# Shaping a minibinder against a VapC family toxin

The surface this binder covers has several textures: a short hydrophobic strand with an exposed backbone edge, helices on either side, and a long loop rich in arginine. It belongs to a VapC family toxin from a type II toxin-antitoxin system. None of these binders was made or assayed, so every structure and every effect on binding is a prediction.

Target sequence: MKLVLDASVALSWLQLPSQTHSGQALAILEGLIDEPALVPLIWKLEVAQGALRIERSRQATPAMLAKFSTRLKRAPVVNEHRPATTWLPRCVALARQHALTVYDASYLELALWHDAALATFDKRLTQAAYACDLVVIGAEGPANRLESPGVRYGSRRAKSHRPGVTSPRTSSGMPAPPRGARRTRRRPAAAP

Starting binder, 63 residues: MEIYLFSVEIKIGDKKFRRFRVGPVDENGEFDPDNFFTVIVPEGKVAAGEALANAIMDALLAQ

Co-folded model of the target and the binder:
């Protein structure tokens, strides 16, 4: 199945202390080695703007930004190239229907066009993707706490040859940190 | 360290979905809440969702 990659996932490759999905985002990057992700034309601009906002707010060190730049250059992504007459009217319609920006709707349109999964940490885009019956890859907190009484289907376990962890403690329920990159998806209007 | 994959049926609004979770578990079988993936698929796409969740698991095991 093809994958559409949201800018919020790529921005988590910065590994900020406030980011709770950085490990998951890196594993997505490693999975792209064999099959590149699809991105809309605006993706590189959204990622660049998000990284610049993080730099300006002093949330990342120069070393983190340099490592992020290297990861971004190695990320195997391809733009979908169709004439704008094929996708722009659908992006506008989706934006109107789901109360999204046209920029956010471009991820949704691309995923629908390719019958692709959408990888995103953005809650509004996730909600719209559910409404469109798309497969969504997202790291959520311990959602097993409130969602439905699940009928458990199958399971699979496999062991890796890694050093064992010491005494685990149950992670407490915690407030999710704000998604640092989400503000870049709403047309940049903020002063520096 | 063990990687665990399982799924449950969920409802979001009036629609049925399947939620897959993939990630490392500790010695007690508990997920690391900061280090697992969620794949949520509509009812009609469970087979594709399962294939994707297994691909994620295989990528984690290859690290």
């Amino acid at each position: 199945m093809k994958l559409v990659l949201d800018a919020s996932v790529a921005l988590s490759w910065l590994q900020l202390p406030s980011q709770t999905h950085s490990g998951q985002a890196l594993a997505i990057l490693e999975g792209l080695i064999d099959e590149p992700a699809l991105v809309p034309l605006i993706w590189k601009l959204e990622v660049a703007q998000g990284a610049l906002r993080i730099e300006r707010s002093r949330q990342a060190t120069p070393a983190m930004l340099a490592k992020f730049s290297t990861r971004l250059k190695r990320a195997p992504v391809v733009n979908e190239h169709r004439p704008a007459t094929t996708w722009l009217p659908r992006c506008v319609a989706l934006a109107r229907q789901h109360a999204l920006t046209v920029y956010d709707a471009s991820y949704l349109e691309l995923a629908l066009w390719h019958d692709a999964a959408l990888a995103t940490f953005d809650k509004r885009l996730t909600q719209a993707a559910y409404a469109c019956d798309l497969v969504v890859i997202g790291a959520e907190g311990p959602a097993n706490r409130l969602e439905s009484p699940g009928v458990r289907y199958g399971s699979r376990r496999a062991k890796s040859h890694r050093p064992g962890v010491t005494s685990p403690r149950t992670s407490s329920g915690m407030p999710a940190p704000p998604r640092g990159a989400r503000r870049t998806r709403r047309r940049p209007a903020a002063a520096p | 360290m063990e990687i665990y994959l399982f799924s449950v049926e969920i409802k979001i609004g009036d629609k049925k979905f399947r939620r897959f979770r993939v990630g490392p578990v500790d010695e007690n079988g508990e997920f690391d809440p900061d280090n697992f993936f969620t794949v949520i698929v509509p009812e009609g796409k469970v087979a594709a969702g399962e294939a994707l969740a297994n691909a994620i698991m295989d990528a984690l095991l290859a690290q």

At the outset, the binder's third strand pairs with the target strand at Val136 and Gly138, while its first strand and helix meet the arginine-rich loop. Each design makes one replacement in the working design, the best so far, and is compared with it.

## Design 1: p.Ile12Met

What happens when a branched isoleucine in the binder's first strand becomes a flexible methionine?

Result: The modelled interaction gets weaker, and Ile12 stays. Either side chain rests against target Tyr130, but with methionine the binder moves and its Pro42 loses contact with target Val135. The stiffer isoleucine may seat the binder better.

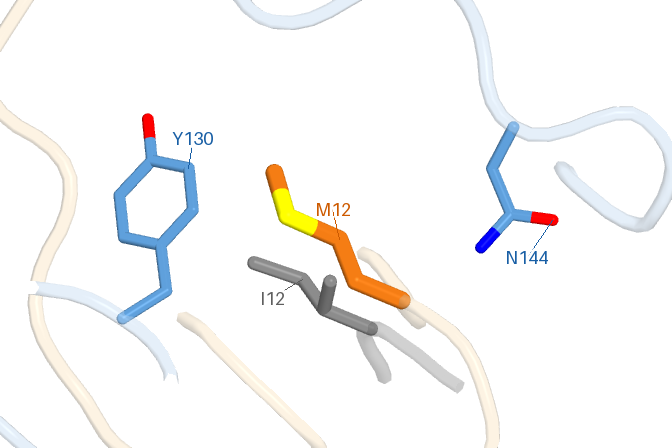
Close-up of p.Ile12Met, with the old side chain in gray, the new one in orange, and target Tyr130 and Asn144 in blue. Dashes in these pictures mark polar contacts in a single prediction; the discussion ignores those that don't recur across predictions.

## Design 2: p.Asp34Leu

How does a hydrophobic leucine fare in place of an aspartate in a binder loop?

Result: By the model, this design is less likely to bind, so Asp34 remains. Both residues only graze target Thr20 and Gln24, leaving the loss unexplained by contacts. Aspartate often stabilizes turns and may suit this loop better.

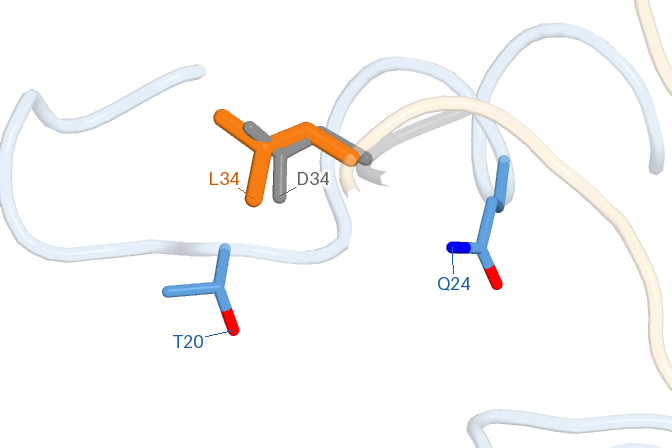
The p.Asp34Leu site with target Thr20 and Gln24.

## Design 3: p.Pro42Asn

What follows when the proline in the binder's third strand becomes a polar asparagine?

Result: The modelled interface deteriorates sharply, and proline is retained. Pro42 nestles against target Asp133, Leu134 and Val135, whereas the asparagine variant cannot be placed reliably on the target. The ring probably supplies both a snug fit and a constrained backbone.

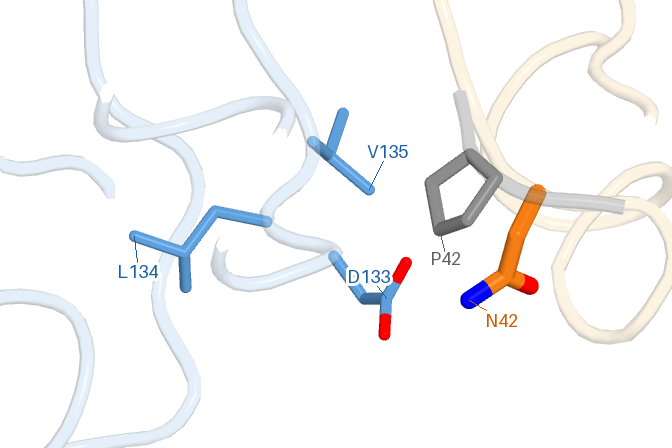
Target Asp133, Leu134 and Val135 around p.Pro42Asn.

## Design 4: p.Phe36Thr

What does a small threonine do in place of phenylalanine, in the loop just before the binder's third strand?

Result: The modelled interface improves, and this becomes the working design. Phe36 only brushes target Gln24, but Thr36 lies against target Glu140 and hydrogen-bonds with it, backbone to backbone. That glutamate also gains contact with binder Arg21 and a hydrogen bond from binder Thr38. Threonine favors extended backbones, so it may lengthen the pairing between the strands.

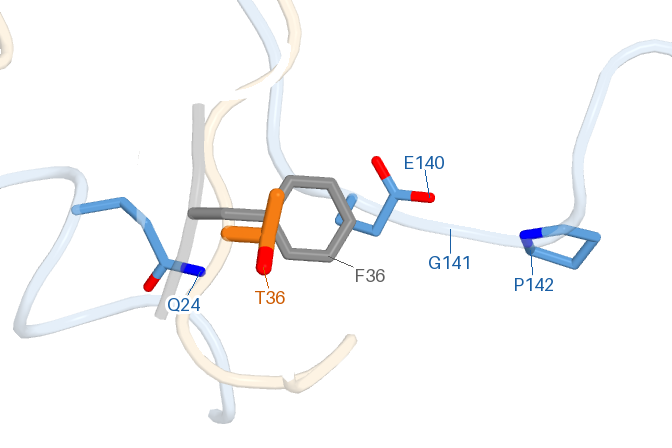
Close-up of p.Phe36Thr with target Gln24, Glu140, Gly141 and Pro142.

## Design 5: p.Pro42Arg

How does a long, positively charged arginine compare with the binder's third-strand proline?

Result: The design is far less likely to bind, by the model, and is set aside. Proline's fit against target Asp133, Leu134 and Val135 gives way to an uncertain placement of the binder. Arginine could in principle pair with the aspartate, but that apparently cannot make up for losing the ring.

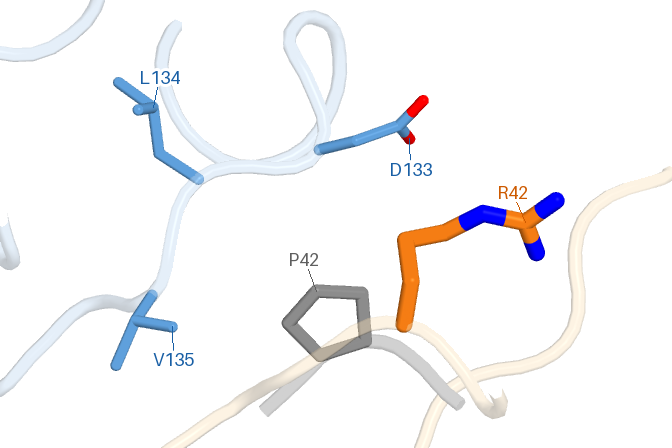
The p.Pro42Arg site with target Asp133, Leu134 and Val135.

## Design 6: p.Ala48Phe

What is the effect of growing an alanine in the binder's helix into a phenylalanine?

Result: The modelled interaction gets much weaker, so Ala48 stays. Alanine lightly touches target Met1, while phenylalanine presses against both Met1 and Val135. However, binder Pro42 loses contact with target Leu134, and binder Lys45 loses its hydrogen bond to the backbone of target Asp133. The ring seems to act as a wedge, making its own contacts at its neighbors' expense.

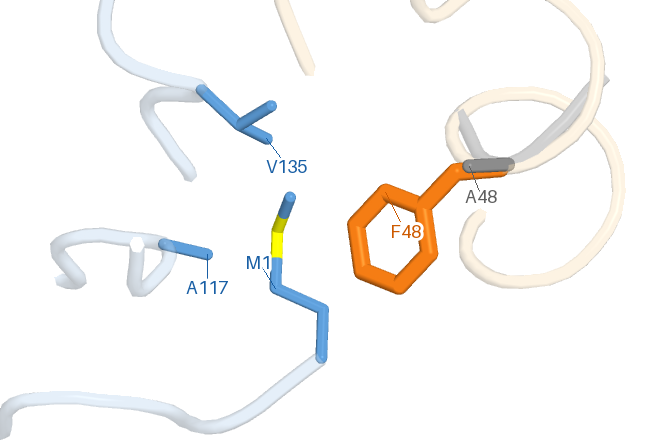
Target Met1, Ala117 and Val135 around p.Ala48Phe.

## Design 7: p.Arg18Phe

What changes if an arginine in the binder's second strand gives way to an aromatic ring?

Result: The modelled interface is about as good as before, and Arg18 is kept. Arginine leans on target Tyr153, while phenylalanine finds no lasting partner. The tyrosine contact therefore appears to contribute little.

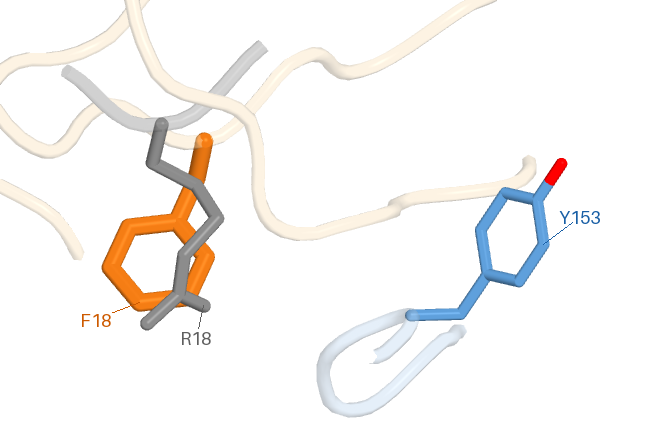
Close-up of p.Arg18Phe with target Tyr153.

## Design 8: p.Asn54Tyr

How does the binder respond to a bulky tyrosine in place of an asparagine in its helix?

Result: By the model, it is about equally likely to bind, and the working design stands. Although Asn54 hydrogen-bonds to target Arg156 in the starting complex, neither residue holds a consistent contact in this comparison. The binder shifts and its Thr38 loses the hydrogen bond to target Glu140, at no evident cost.

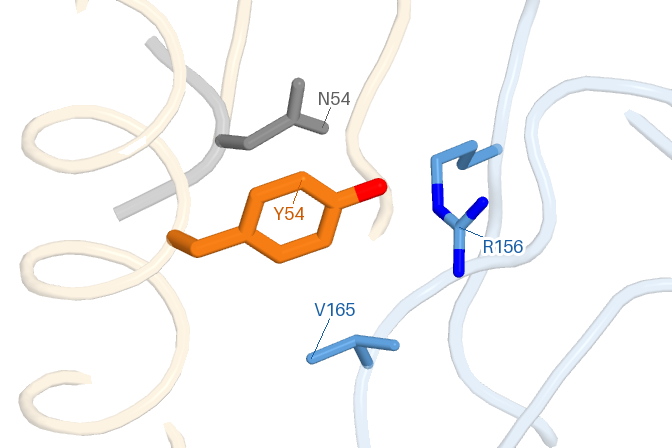
The p.Asn54Tyr site with target Arg156 and Val165.

## Design 9: p.Pro42Val

What about valine, nonpolar and close to proline in size, at binder position 42?

Result: The modelled interface deteriorates greatly, and Pro42 remains. With valine, no dependable arrangement replaces proline's seat on target Asp133, Leu134 and Val135. Since polar, charged and nonpolar replacements all fare badly, the likely requirement is proline's particular shape and backbone restraint.

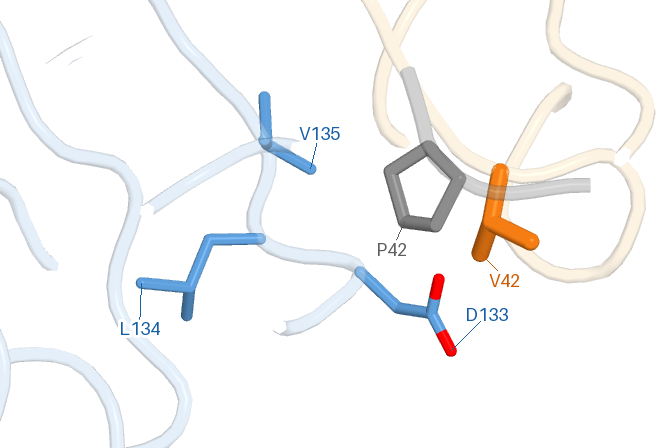
Target Asp133, Leu134 and Val135 around p.Pro42Val.

## Design 10: p.Val41Ala

What comes of trimming the preceding valine in the binder's third strand to alanine?

Result: The modelled interaction gets stronger, and Ala41 joins Thr36 in the working design. Valine sits against target Val135, which alanine only skims. As the binder resettles, its Ile12 reaches target Pro142 and its Thr38 lies against target Glu140. Binder Ile10 and Arg19 lose their contacts with target Glu147, and binder Arg21 no longer rests on Glu140. The smaller side chain may let the strand seat more comfortably, though this mixed exchange gives no clear cause.

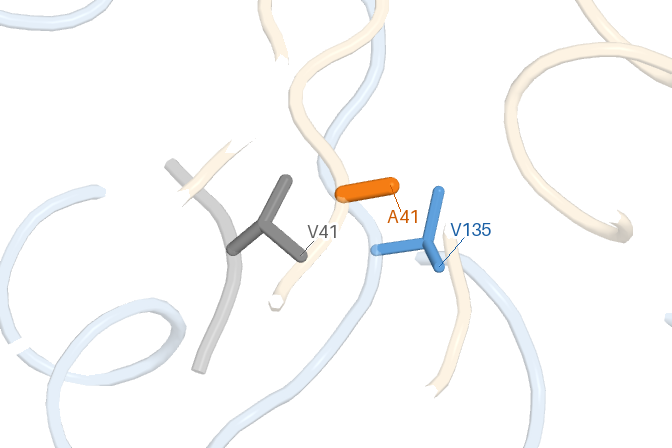
Close-up of p.Val41Ala with target Val135.

## Design 11: p.Val8Tyr

What happens when a valine in the binder's first strand is enlarged to tyrosine?

Result: The modelled interaction keeps roughly the same strength, so Val8 stays. Valine grazes target Tyr153, whereas tyrosine meets target Leu146 as the binder repositions. Gains include a salt bridge from binder Arg19 to target Glu140, and losses include binder Ile12's contact with target Pro142. These changes may offset each other.

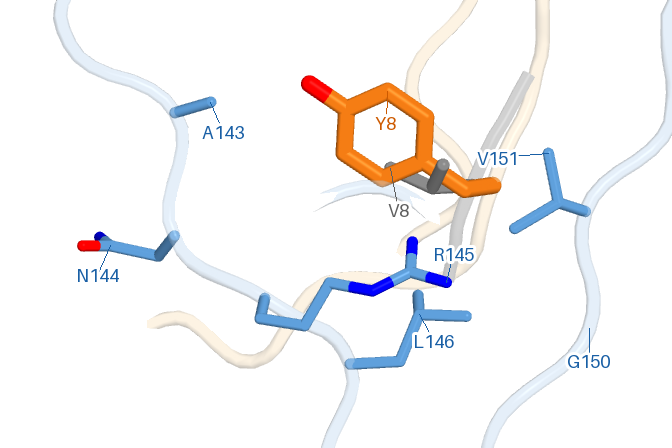
The p.Val8Tyr site, with the old binder overlaid on the new pose, among target residues including Arg145, Leu146 and Val151.

## Design 12: p.Leu5Phe

How does phenylalanine compare with leucine earlier in the binder's first strand?

Result: There is little change in the quality of the modelled interface, and Leu5 is retained. Neither residue engages the target consistently here. The binder moves, bringing its Val8 to target Glu147 and adding hydrogen bonds elsewhere, while its Arg21 loses a salt bridge with target Glu140.

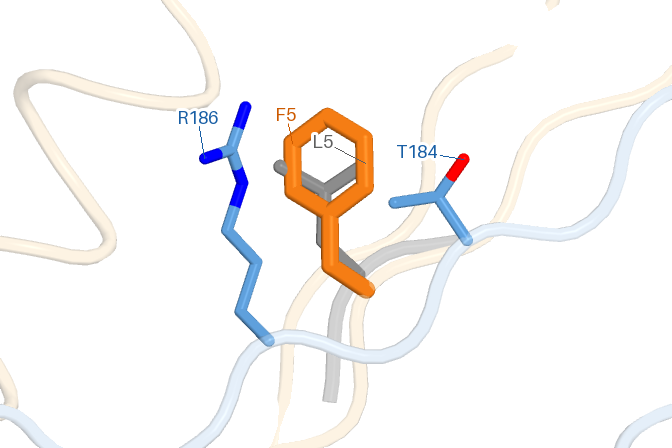
Target Thr184 and Arg186 with p.Leu5Phe, the old binder superimposed on the new pose.

## Design 13: p.Ile3Gln

What does a polar glutamine do in place of isoleucine near the binder's amino terminus?

Result: The design is about as likely to bind, by the model, and is not carried forward. Neither side chain has a stable target partner. With a change in seating, binder Ile10 and Arg19 regain target Glu147 and binder Thr38 hydrogen-bonds to target Glu140, while binder Ile12 leaves target Pro142.

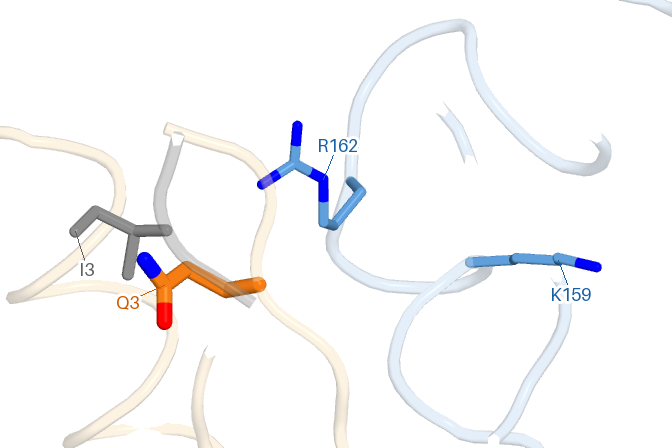
Close-up of p.Ile3Gln with target Lys159 and Arg162.

## Design 14: p.Glu2Asp

What is the effect of shortening an acidic side chain in the binder's first strand?

Result: The modelled interaction is essentially as strong as before, and Glu2 stays. Glutamate has no persistent contact in the working design, while aspartate forms a salt bridge with target Arg156 and touches Ala158. The binder also shifts, pairing the backbones of its Ile3 and Leu5 with target Arg157 and Ser155. This target loop may be too mobile for added contacts to count for much.

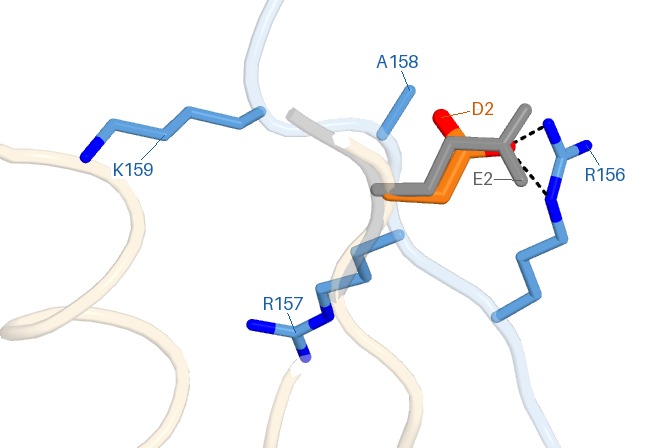
The p.Glu2Asp site with target Arg156, Arg157, Ala158 and Lys159, the old binder overlaid on the new pose.

## Design 15: p.Glu50Met

What follows when a charged glutamate in the binder's helix becomes a nonpolar methionine?

Result: The modelled interface holds roughly level, and Glu50 remains. Neither residue keeps hold of the target, which may explain the indifference to charge. The binder moves and its Ile12 loses target Pro142, without apparent penalty.

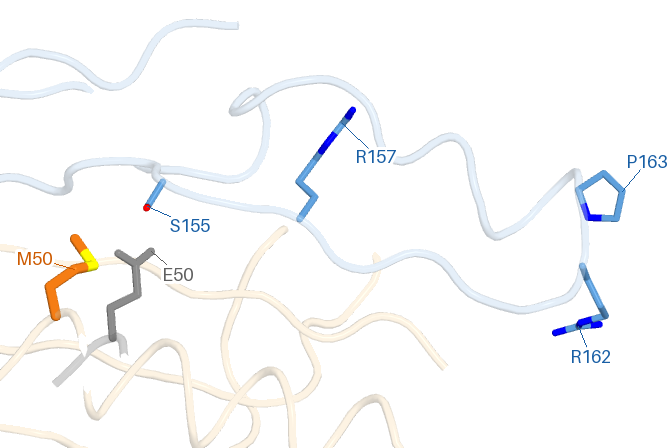
Close-up of p.Glu50Met with target Ser155, Arg157, Arg162 and Pro163.

## Design 16: p.Leu61Val

How does a shorter valine fare in place of leucine near the end of the binder's helix?

Result: By the model, the likelihood of binding hardly changes, so Leu61 is kept. Leucine brushes target Arg182 here, while valine rests on target Ala158. In the altered placement, binder Met57 meets target Arg157 and Ala158 and binder Phe37 meets target Ile28, but binder Ile12 leaves target Pro142. Extra contact with the long loop again brings no clear benefit.

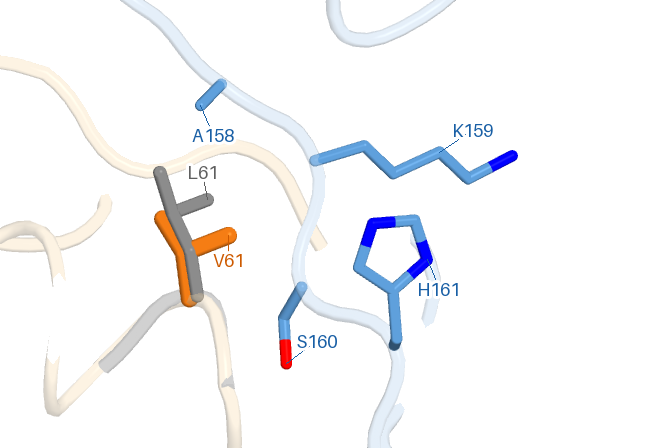
Target Ala158, Lys159, Ser160 and His161 with p.Leu61Val, the old binder superimposed on the new pose.

## Design 17: p.Ile3Glu

What happens if position 3, in the binder's first strand, takes a negative charge?

Result: The modelled interaction stays at about the same strength, and Ile3 remains. Like isoleucine, glutamate finds no regular partner, despite the target's many arginines. The binder shifts, parting its Ile12 from target Pro142. Hydrophobic, polar and acidic residues all seem acceptable at this position.

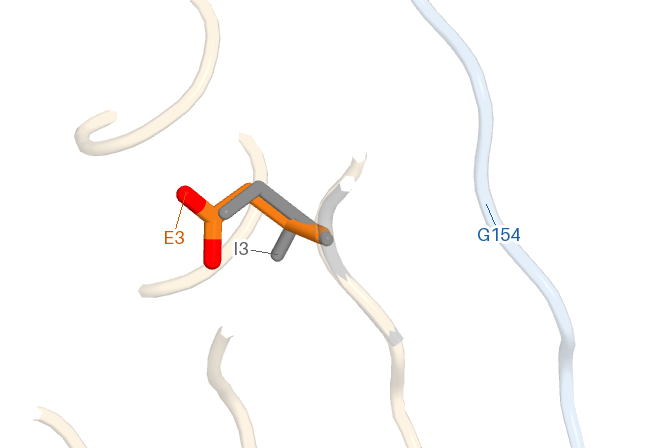
The p.Ile3Glu site with target Gly154, the old binder overlaid on the new pose.

## Design 18: p.Phe37Leu

What comes of exchanging a flat phenylalanine for a branched leucine in the binder's third strand?

Result: The binder is more likely to bind, by the model, and Leu37 enters the working design. Phenylalanine contacts target Ala27, whereas leucine settles against Gln24 and Ile28, a turn apart on the same helix. The binder adjusts: its Tyr4 hydrogen-bonds to target Arg157, its Phe6 and Arg18 meet target Ser155 and Tyr153, and its Ile12 leaves target Pro142. Leucine plausibly fits the helix surface better than a rigid ring.

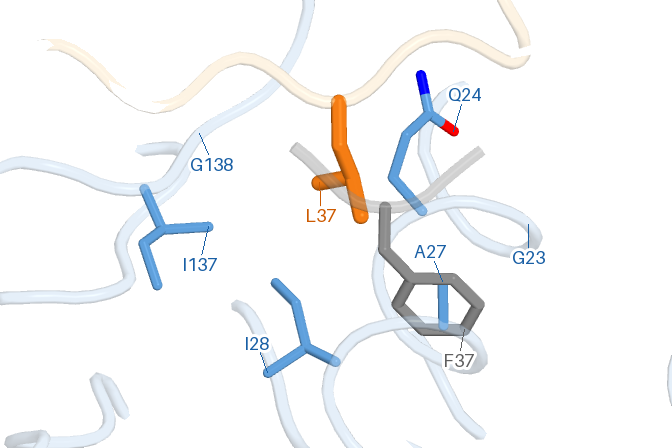
Close-up of p.Phe37Leu with target residues including Gln24, Ala27, Ile28 and Ile137.

## The final design: p.Phe36Thr/p.Phe37Leu/p.Val41Ala

The best design of the series carries p.Phe36Thr/p.Phe37Leu/p.Val41Ala. By the model, it is far more likely to bind than the starting binder, and its interface is predicted with confidence.

Final sequence: MEIYLFSVEIKIGDKKFRRFRVGPVDENGEFDPDNTLTVIAPEGKVAAGEALANAIMDALLAQ

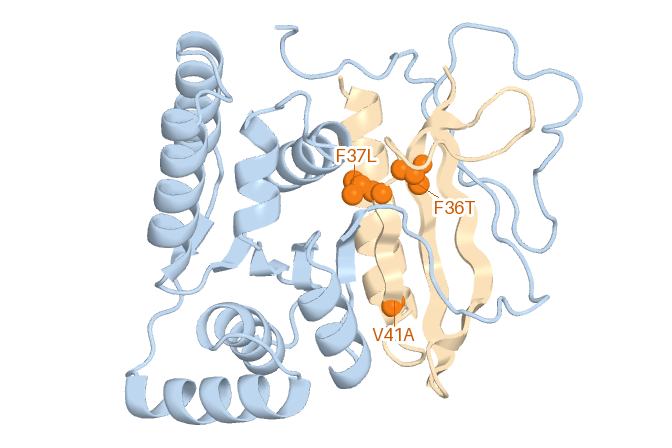
The whole final complex, with the target in pale blue, the binder in pale orange, and side chains that differ from the start as orange spheres.

## What this target wants from a binder

The predictions favor a binder strand that pairs with the target backbone at Val136 and Gly138, with the pairing continued to Glu140. Along this stretch of the binder, fit seems to matter more than bulk: threonine is preferred to phenylalanine at 36, leucine to phenylalanine at 37, and alanine to valine at 41. Position 42 calls for proline, set against target Asp133, Leu134 and Val135. The model also favors keeping a small alanine at binder position 48, aspartate at 34, and isoleucine at 12, beside target Tyr130.

Around this core, binder Val39, Leu52 and Ile56 cover target Ile137, binder Phe17 and Ile40 meet target Tyr130, and binder Lys15 and Lys45 form salt bridges with target Asp133 and Asp115. These hydrophobic and basic residues look well matched, although none is varied here.

The predictions argue against replacing the proline, crowding position 48 with an aromatic ring, or placing methionine at 12 or leucine at 34. Replacements facing the arginine-rich loop make little difference, so they favor spending effort on a close, uncrowded fit along the target's exposed strand.